Side-chain changes in a nanobody against L-rhamnose mutarotase

The target was a bacterial L-rhamnose mutarotase, with this sequence: MAESIRKAFVLKLKPDALEQYIHWHDNIWPELQQEIARQGIAEITLFQLDDMVFLHSRVTDAAAWTRLWNSDVHHRWGELMNPLMHYRDDGVVDSRELREIWHFTPAAAS

The starting binder was a 123-residue nanobody: QVQLVESGGGLVQAGGSLRLSCAASESILSSYGMGWFRQAPGPEREFVATILSSNDRTYYRNSVKGRFTISRDNAKNTVYLQMNNMKPEDTAVYYCAAITWISGEPFGWRIYWGQGTQVTVSS

Predicted structure:
């Protein structure tokens, strides 16, 4: 009966950071994988265009990402990712949540 | 507020060594990731080195591996960059950075910058 929720974000990388970004994800820490699962993030896909990375995810509830971001292992992951990110003038990582504007599943219920 | 003050910059001959220091205004080194970036005349600040808050793992830009070492002394609330076998292409303003997070933003990563120290490597 539970229906999954979608959450999406865009992040901006520094120039020439993409290869290293991919490398770290290909070698993602087992402890981070475990925390992602524990917090209810069932699927993450990353798409790239220019300096942007688009993250699409399926989550069990609306707070799943907030719980991950507040975890100790994700804080340590952020320290690893930090050199790769673009930062706004106020020093905050250049990222935004994307608003879902349409969703369609062909299976019908009646 | 977090303030970072770099020192130890100056003029050095190619092949020489310098050690940069970064004093933090607060006791943050055990809680924050720390790093060094640099900016040559021209475009953006480039990553040089980082040291993780929890386990002291270090990561380096490929062009400085084996020549530069980042370290920290939590008792002195200071981060260091030891730069050996320096080359003219290392000439830049070097910035200390403190890395943490804030709530209420996606991913929430936050960086604080020092004001920079000039390093010039002459041939």
């Amino acid at each position: 009966m539970a229906e999954s929720i979608r959450k999406a974000f865009v992040l901006k990388l520094k120039p020439d950071a993409l290869e290293q970004y991919i490398h770290w994800h290909d070698n993602i820490w087992p402890e981070l994988q475990q925390e992602i699962a524990r917090q209810g993030i069932a699927e993450i896909t990353l798409f790239q265009l220019d300096d942007m990375v688009f993250l699409h995810s399926r989550v069990t509830d609306a707070a799943a990402w907030t719980r991950l971001w507040n975890s100790d292992v994700h804080h340590r992951w952020g320290e690893l990712m930090n050199p790769l990110m673009h930062y706004r003038d106020d020093g905050v990582v250049d990222s935004r949540e994307l608003r879902e504007i349409w969703h369609f599943t062909p299976a019908a219920a009646s | 507020q977090v303030q970072l003050v770099e020192s130890g910059g100056g003029l050095v001959q190619a092949g020489g060594s310098l050690r940069l220091s970064c004093a933090a205004s607060e006791s943050i080194l055990s809680s924050y990731g720390m790093g060094w970036f640099r900016q040559a005349p021209g475009p953006e600040r480039e990553f040089v080195a980082t040291i993780l808050s929890s386990n002291d793992r270090t990561y380096y830009r490929n062009s400085v591996k084996g020549r530069f070492t980042i370290s920290r002394d939590n008792a002195k609330n200071t981060v260091y960059l030891q730069m050996n076998n320096m080359k003219p292409e290392d000439t830049a303003v070097y910035y200390c950075a403190a890395i943490t997070w804030i709530s209420g933003e996606p991913f929430g990563w936050r960086i604080y910058w020092g004001q920079g120290t000039q390093v010039t490597v002459s041939s």

At the site, the binder's CDR3 reached the target's strand residues Phe9, Leu11 and Leu55, helical Trp69, and a loop containing Tyr87 and Gly91. CDR2 and the framework lay along a helical stretch from Arg76 to Pro83. Residues are numbered sequentially along each chain, without an antibody scheme.

No structure or outcome here was measured; all were computed. Each design was built from, and compared with, the best so far, called the reference.

Isoleucine in place of the binder's Ser54 was tried, and predicted binding held about steady. Both side chains rested against the target's Arg76, so the added hydrophobic bulk apparently brought nothing new. The starting design remained the reference.

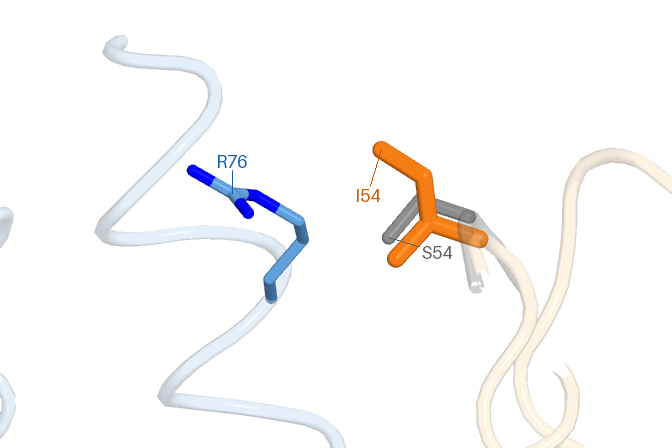
Isoleucine in place of Ser54 near Arg76, with the old side chain gray, the new one orange and target residues blue. Each close-up shows one of several predicted models, with close polar atoms joined by dashes; the text goes by what most predictions agree on, which may be fewer bonds.

Leucine in place of Phe107 was examined, and it greatly diminished modelled binding. This CDR3 ring had touched the target's Phe9, Leu11, Leu55 and Trp69. Leucine reached Ser95 but lost Phe9 and Leu55, suggesting that a smaller aliphatic group could not fill this hydrophobic pocket.

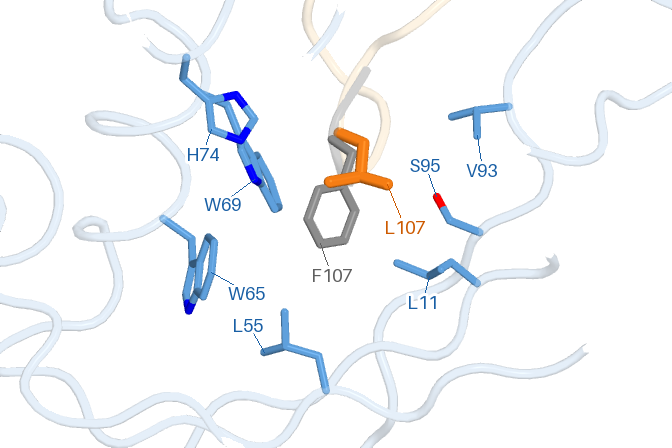
Leucine in place of Phe107, with target Leu11, Leu55, Trp65 and Trp69.

The design with histidine in place of Pro106 was predicted to perform worse than the reference. Proline had lain against the target's Phe9, Trp69 and Arg96, with a backbone hydrogen bond to Ser95. Histidine made no lasting contact, perhaps because its polar ring suited that aromatic surface poorly.

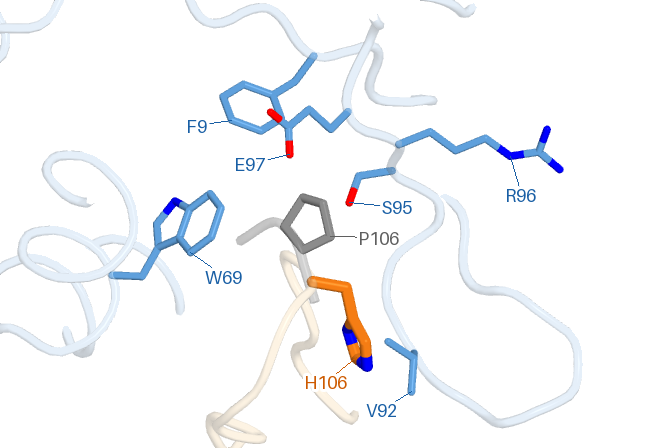
Histidine in place of Pro106, with target Phe9, Trp69, Ser95 and Arg96.

Glutamate in place of Gly33, together with methionine in place of Ile111, worsened computed binding. Glu33, in CDR1, gained a hydrogen bond to the target's Asn82 but brought its negative charge close to Glu79. Met111 kept the contact with Tyr87 and the backbone bond to Gly91, but no longer fitted against that glycine. Either change could have been responsible.

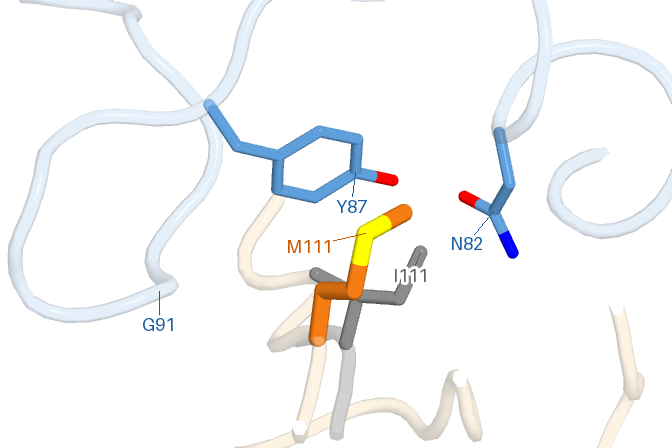
Methionine in place of Ile111, with target Asn82, Tyr87 and Gly91.

Once asparagine was put in place of Ile102, the predicted interaction was severely undermined. Isoleucine had made a nonpolar contact with the target's Val92, which the polar amide only grazed. That small loss did not fully explain so large an effect.

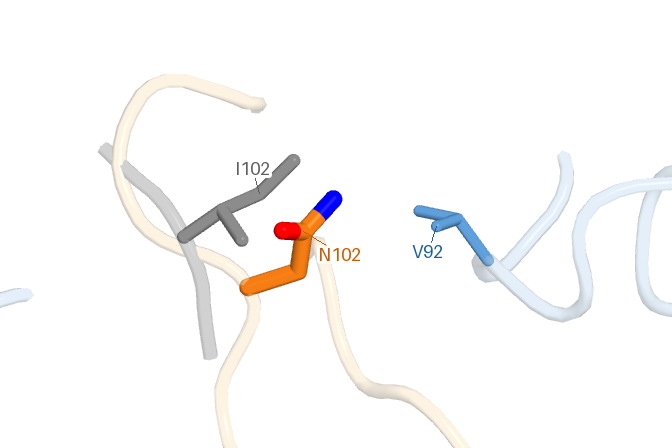
Asparagine in place of Ile102, with target Val92.

Valine in place of Leu52 was tried, and binding dropped sharply in the model. This CDR2 leucine had leaned on the target's Glu79. The valine design could not be placed reliably on the target, so its contacts offered no explanation.

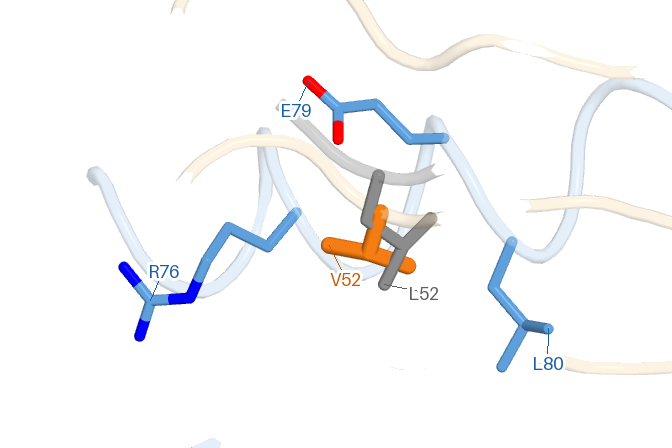
Valine in place of Leu52, with target Arg76, Glu79 and Leu80.

Glycine in place of Ser31 and methionine in place of Pro106 together diminished expected binding. Ser31 had only brushed the target's Glu79, and glycine lost even that. Met106 kept Trp69 and reached Glu97, but gave up Phe9, Arg96 and the bond to Ser95. These losses seemed the likelier cause, although the changes were not separated.

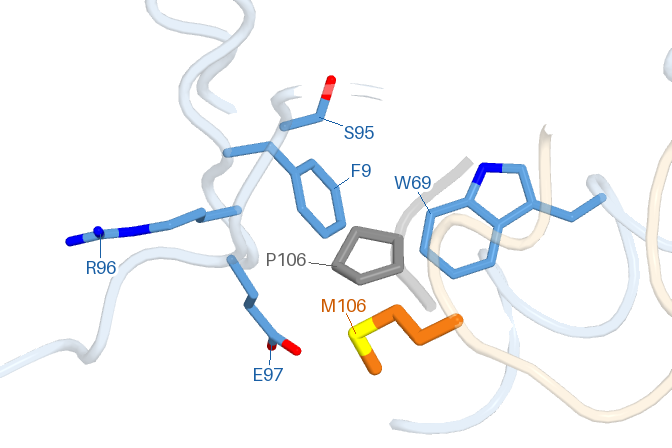
Methionine in place of Pro106, with target Phe9, Trp69, Ser95 and Glu97.

With leucine in place of both Tyr32 and Ile111, the binder fell below the reference in predicted binding. Position 32 lost a marginal contact with the target's Glu79. Leu111, like methionine, retained Tyr87 and the backbone bond but not the close fit against Gly91. Isoleucine's shape may have mattered, though the Tyr32 change could also have contributed.

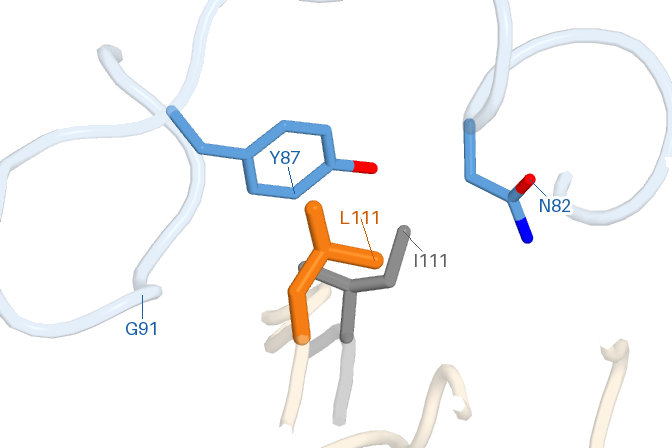
Leucine in place of Ile111, with target Asn82, Tyr87 and Gly91.

Tyrosine in place of Trp109, combined with serine in place of Ile111, worsened modelled binding. The broad indole had covered the target's His74, Gly78, Met81, Met85 and Val93. Tyrosine kept the backbone bond to Val93 and added one from its side chain to the His74 backbone, but lost both methionines. Ser111 hydrogen-bonded to Tyr87 and let go of Gly91. The new polar contacts apparently did not repay the lost nonpolar ones.

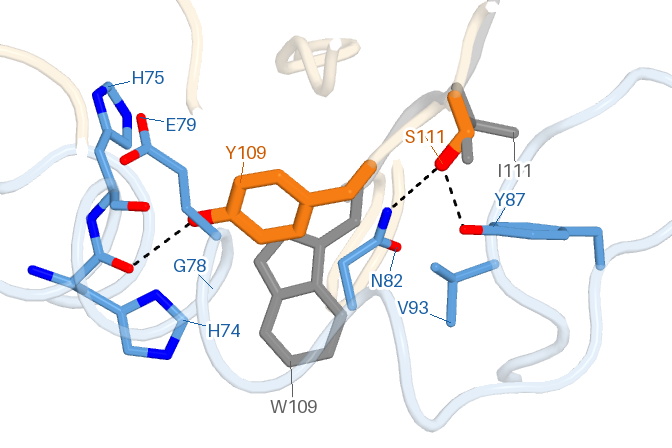
Tyrosine in place of Trp109 and serine in place of Ile111, with target His74, Gly78, Tyr87 and Val93.

When serine in place of Ile111 was the only change, the computed interaction was also weakened. Serine kept the backbone bond to the target's Gly91 and hydrogen-bonded to Asn82, but lacked isoleucine's nonpolar contacts with Tyr87 and Gly91. This change was thus harmful alone, leaving the cost of Tyr109 uncertain.

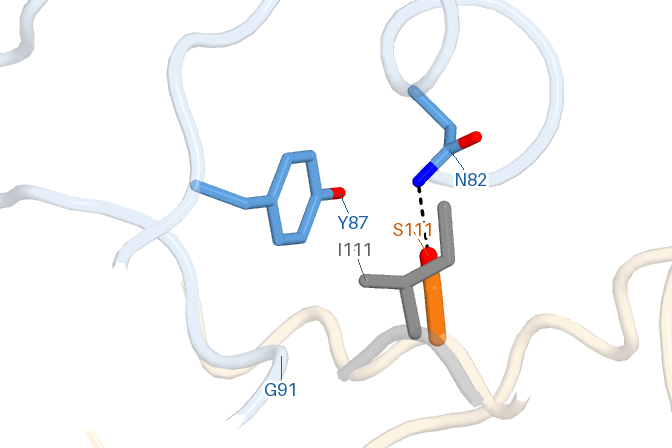
Serine in place of Ile111, with target Asn82, Tyr87 and Gly91.

Isoleucine in place of Leu52 was tried, and predicted binding fell. It touched the target's Arg76 and Leu80 as well as Glu79, while the binder's Trp101 lost its hydrogen bond to His75 and Trp109 lost Met81. Isoleucine and valine both branch at the beta carbon, and bulk so near the backbone may have been awkward here.

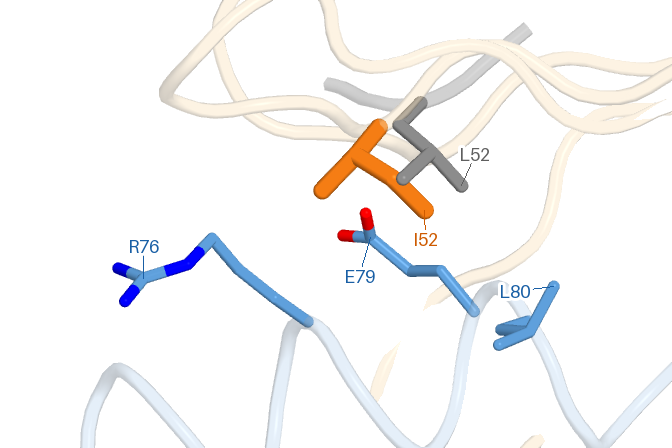
Isoleucine in place of Leu52, with target Arg76, Glu79 and Leu80.

Phenylalanine in place of Ile99 and tyrosine in place of Pro106 left modelled binding essentially unaffected. Phe99 added the target's Pro83 and Tyr87 to the existing contact with Asn82. Tyr106 held Phe9 and Trp69 and reached Glu97, but lost Arg96 and the Ser95 bond. Gains and losses may have cancelled, and neither change was kept.

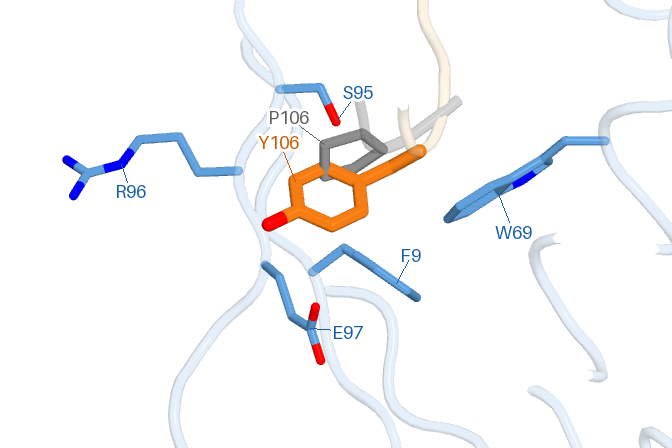
Tyrosine in place of Pro106, with target Phe9, Trp69, Arg96 and Glu97.

The design with serine in place of Arg110 performed far worse than the reference, by prediction. Arginine had lain along the target's Gly91 and hydrogen-bonded to the Asp90 backbone. Serine bonded to the Gly91 backbone instead, and the binder's Ile111 lost its fit against that glycine. The long side chain probably helped secure this loop.

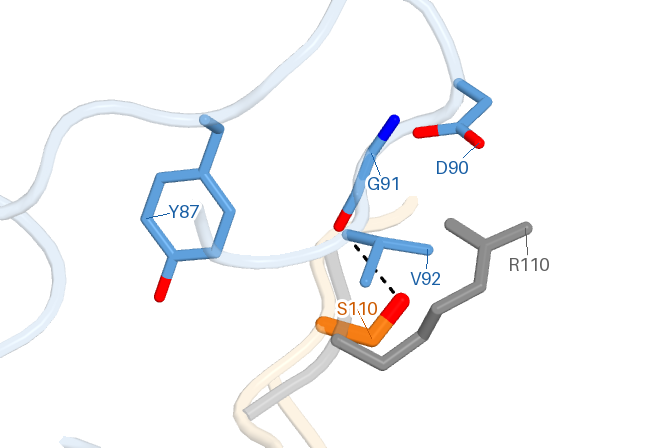
Serine in place of Arg110, with target Asp90 and Gly91.

Asparagine in place of Gly33, together with proline in place of Trp101, improved predicted binding. Where glycine had scarcely reached the target, asparagine lay against Glu79 and hydrogen-bonded to its backbone and to Asn82, without the charge glutamate had brought. Pro101 lost tryptophan's hydrogen bond to His75 but touched both His75 and Trp69. The binder's Pro106 and Phe107 also gained Trp65, while Glu105 lost a salt bridge to Arg88. Neither change could be credited alone, and both were carried into the new reference.

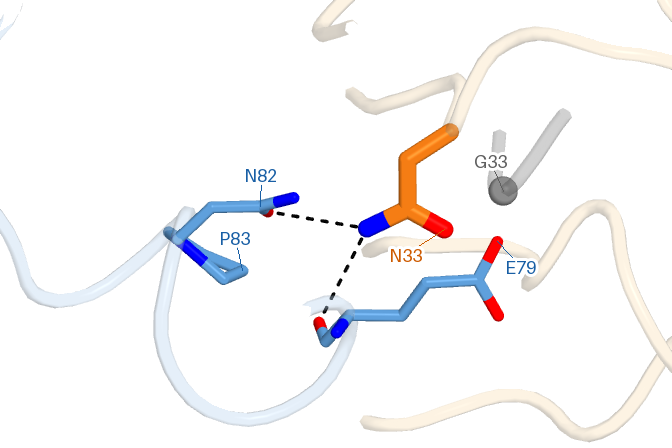
Asparagine in place of Gly33, with target Glu79, Asn82 and Pro83.

Once isoleucine was put in place of Ser54 in this reference, the modelled interaction was weakened. Here serine had hydrogen-bonded to the target's Glu79, whereas isoleucine kept only the Arg76 contact. The hydroxyl now had a partner, which plausibly explained why a formerly neutral change had become costly.

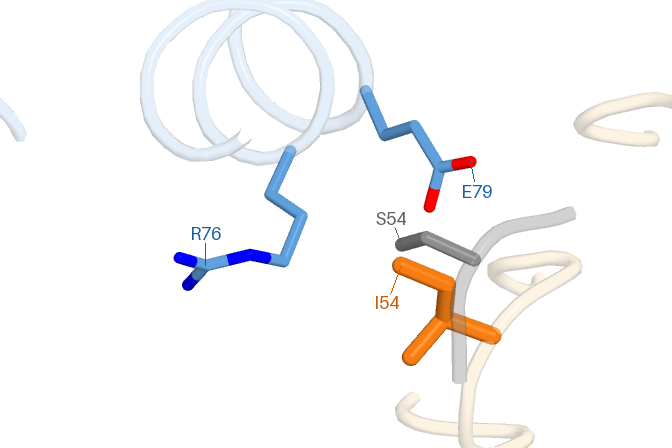
Isoleucine in place of Ser54, with target Arg76 and Glu79.

Phenylalanine in place of Ile102 was tried with isoleucine in place of Pro106, and predicted binding dropped steeply. In the reference, Ile102 had only skimmed the target's Trp69 and Val92, while Pro106 had sat against Phe9, Trp65 and Trp69. No dependable arrangement of the complex emerged, so the cause remained unknown.

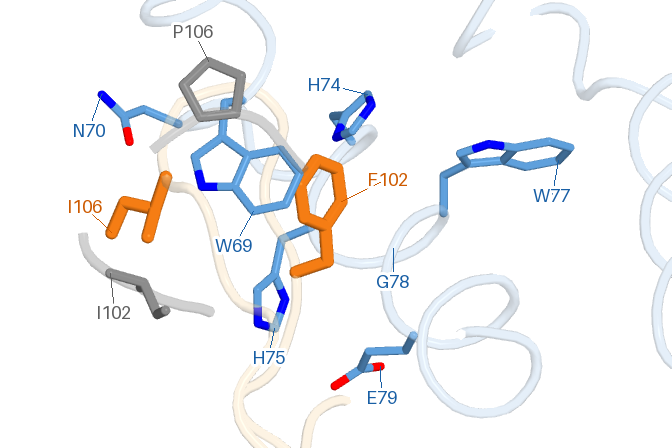
Phenylalanine in place of Ile102 and isoleucine in place of Pro106, laid onto the reference's pose, with target Trp69, His74 and His75.

Glycine in place of Leu52 was examined, and it enhanced computed binding. Leucine's contact with the target's Glu79 dwindled to almost nothing, while the binder's Thr50 regained a contact with Pro83. The contacts explained little, but less bulk or a freer backbone may have helped CDR2 settle, consistent with the poor showing of valine and isoleucine. The change was kept.

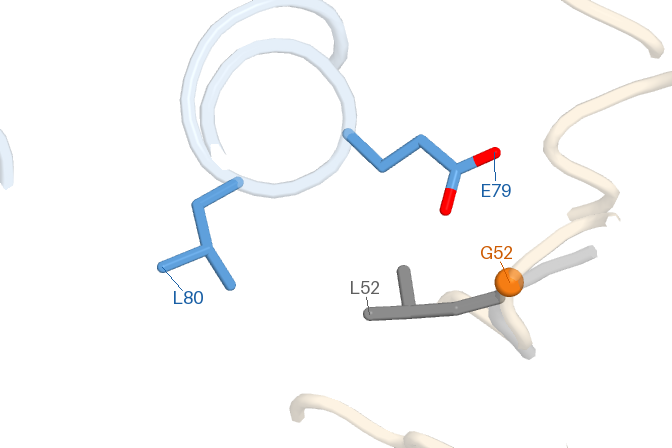
Glycine in place of Leu52, with target Glu79 and Leu80.

That design, carrying Asn33, Gly52 and Pro101, was the best overall. It was predicted to bind far better than the starting design, through a confidently modelled interface. Its sequence was: QVQLVESGGGLVQAGGSLRLSCAASESILSSYNMGWFRQAPGPEREFVATIGSSNDRTYYRNSVKGRFTISRDNAKNTVYLQMNNMKPEDTAVYYCAAITPISGEPFGWRIYWGQGTQVTVSS

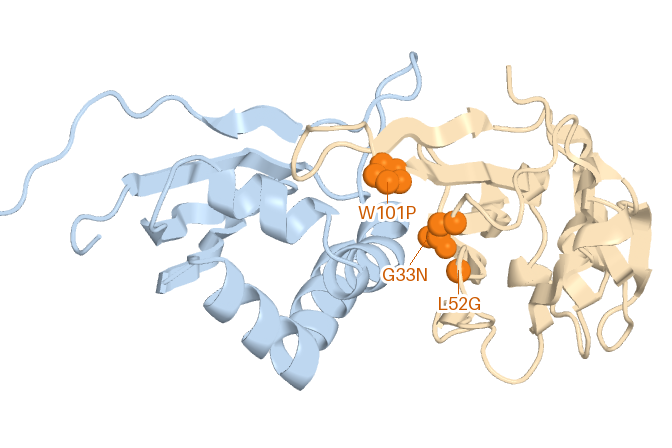
The final complex, with the target pale blue, the binder pale orange and the changed side chains as orange spheres.

The predictions favored a largely hydrophobic CDR3. The binder's Phe107 filled the target pocket of Phe9, Leu11, Leu55, Trp65 and Trp69, with Pro106 beside it and Trp109 spanning Met81 and Met85. The target's loop favored nonpolar Ile102 against Val92, long Arg110 reaching the Asp90 backbone, and Ile111 against Tyr87 and Gly91, with backbone bonds from binder positions 109 and 111 to Val93 and Gly91.

Around the target's Glu79 and Asn82, the predictions favored neutral hydrogen-bonding side chains, namely the binder's Ser53, Ser54 and Asn33, the last tested only with Pro101, along with glycine at 52. They disfavored beta-branched residues at 52, histidine at 106, leucine at 107, and small polar replacements at 102, 110 and 111. A negative charge beside Glu79 was also suspect, though it was never tested alone.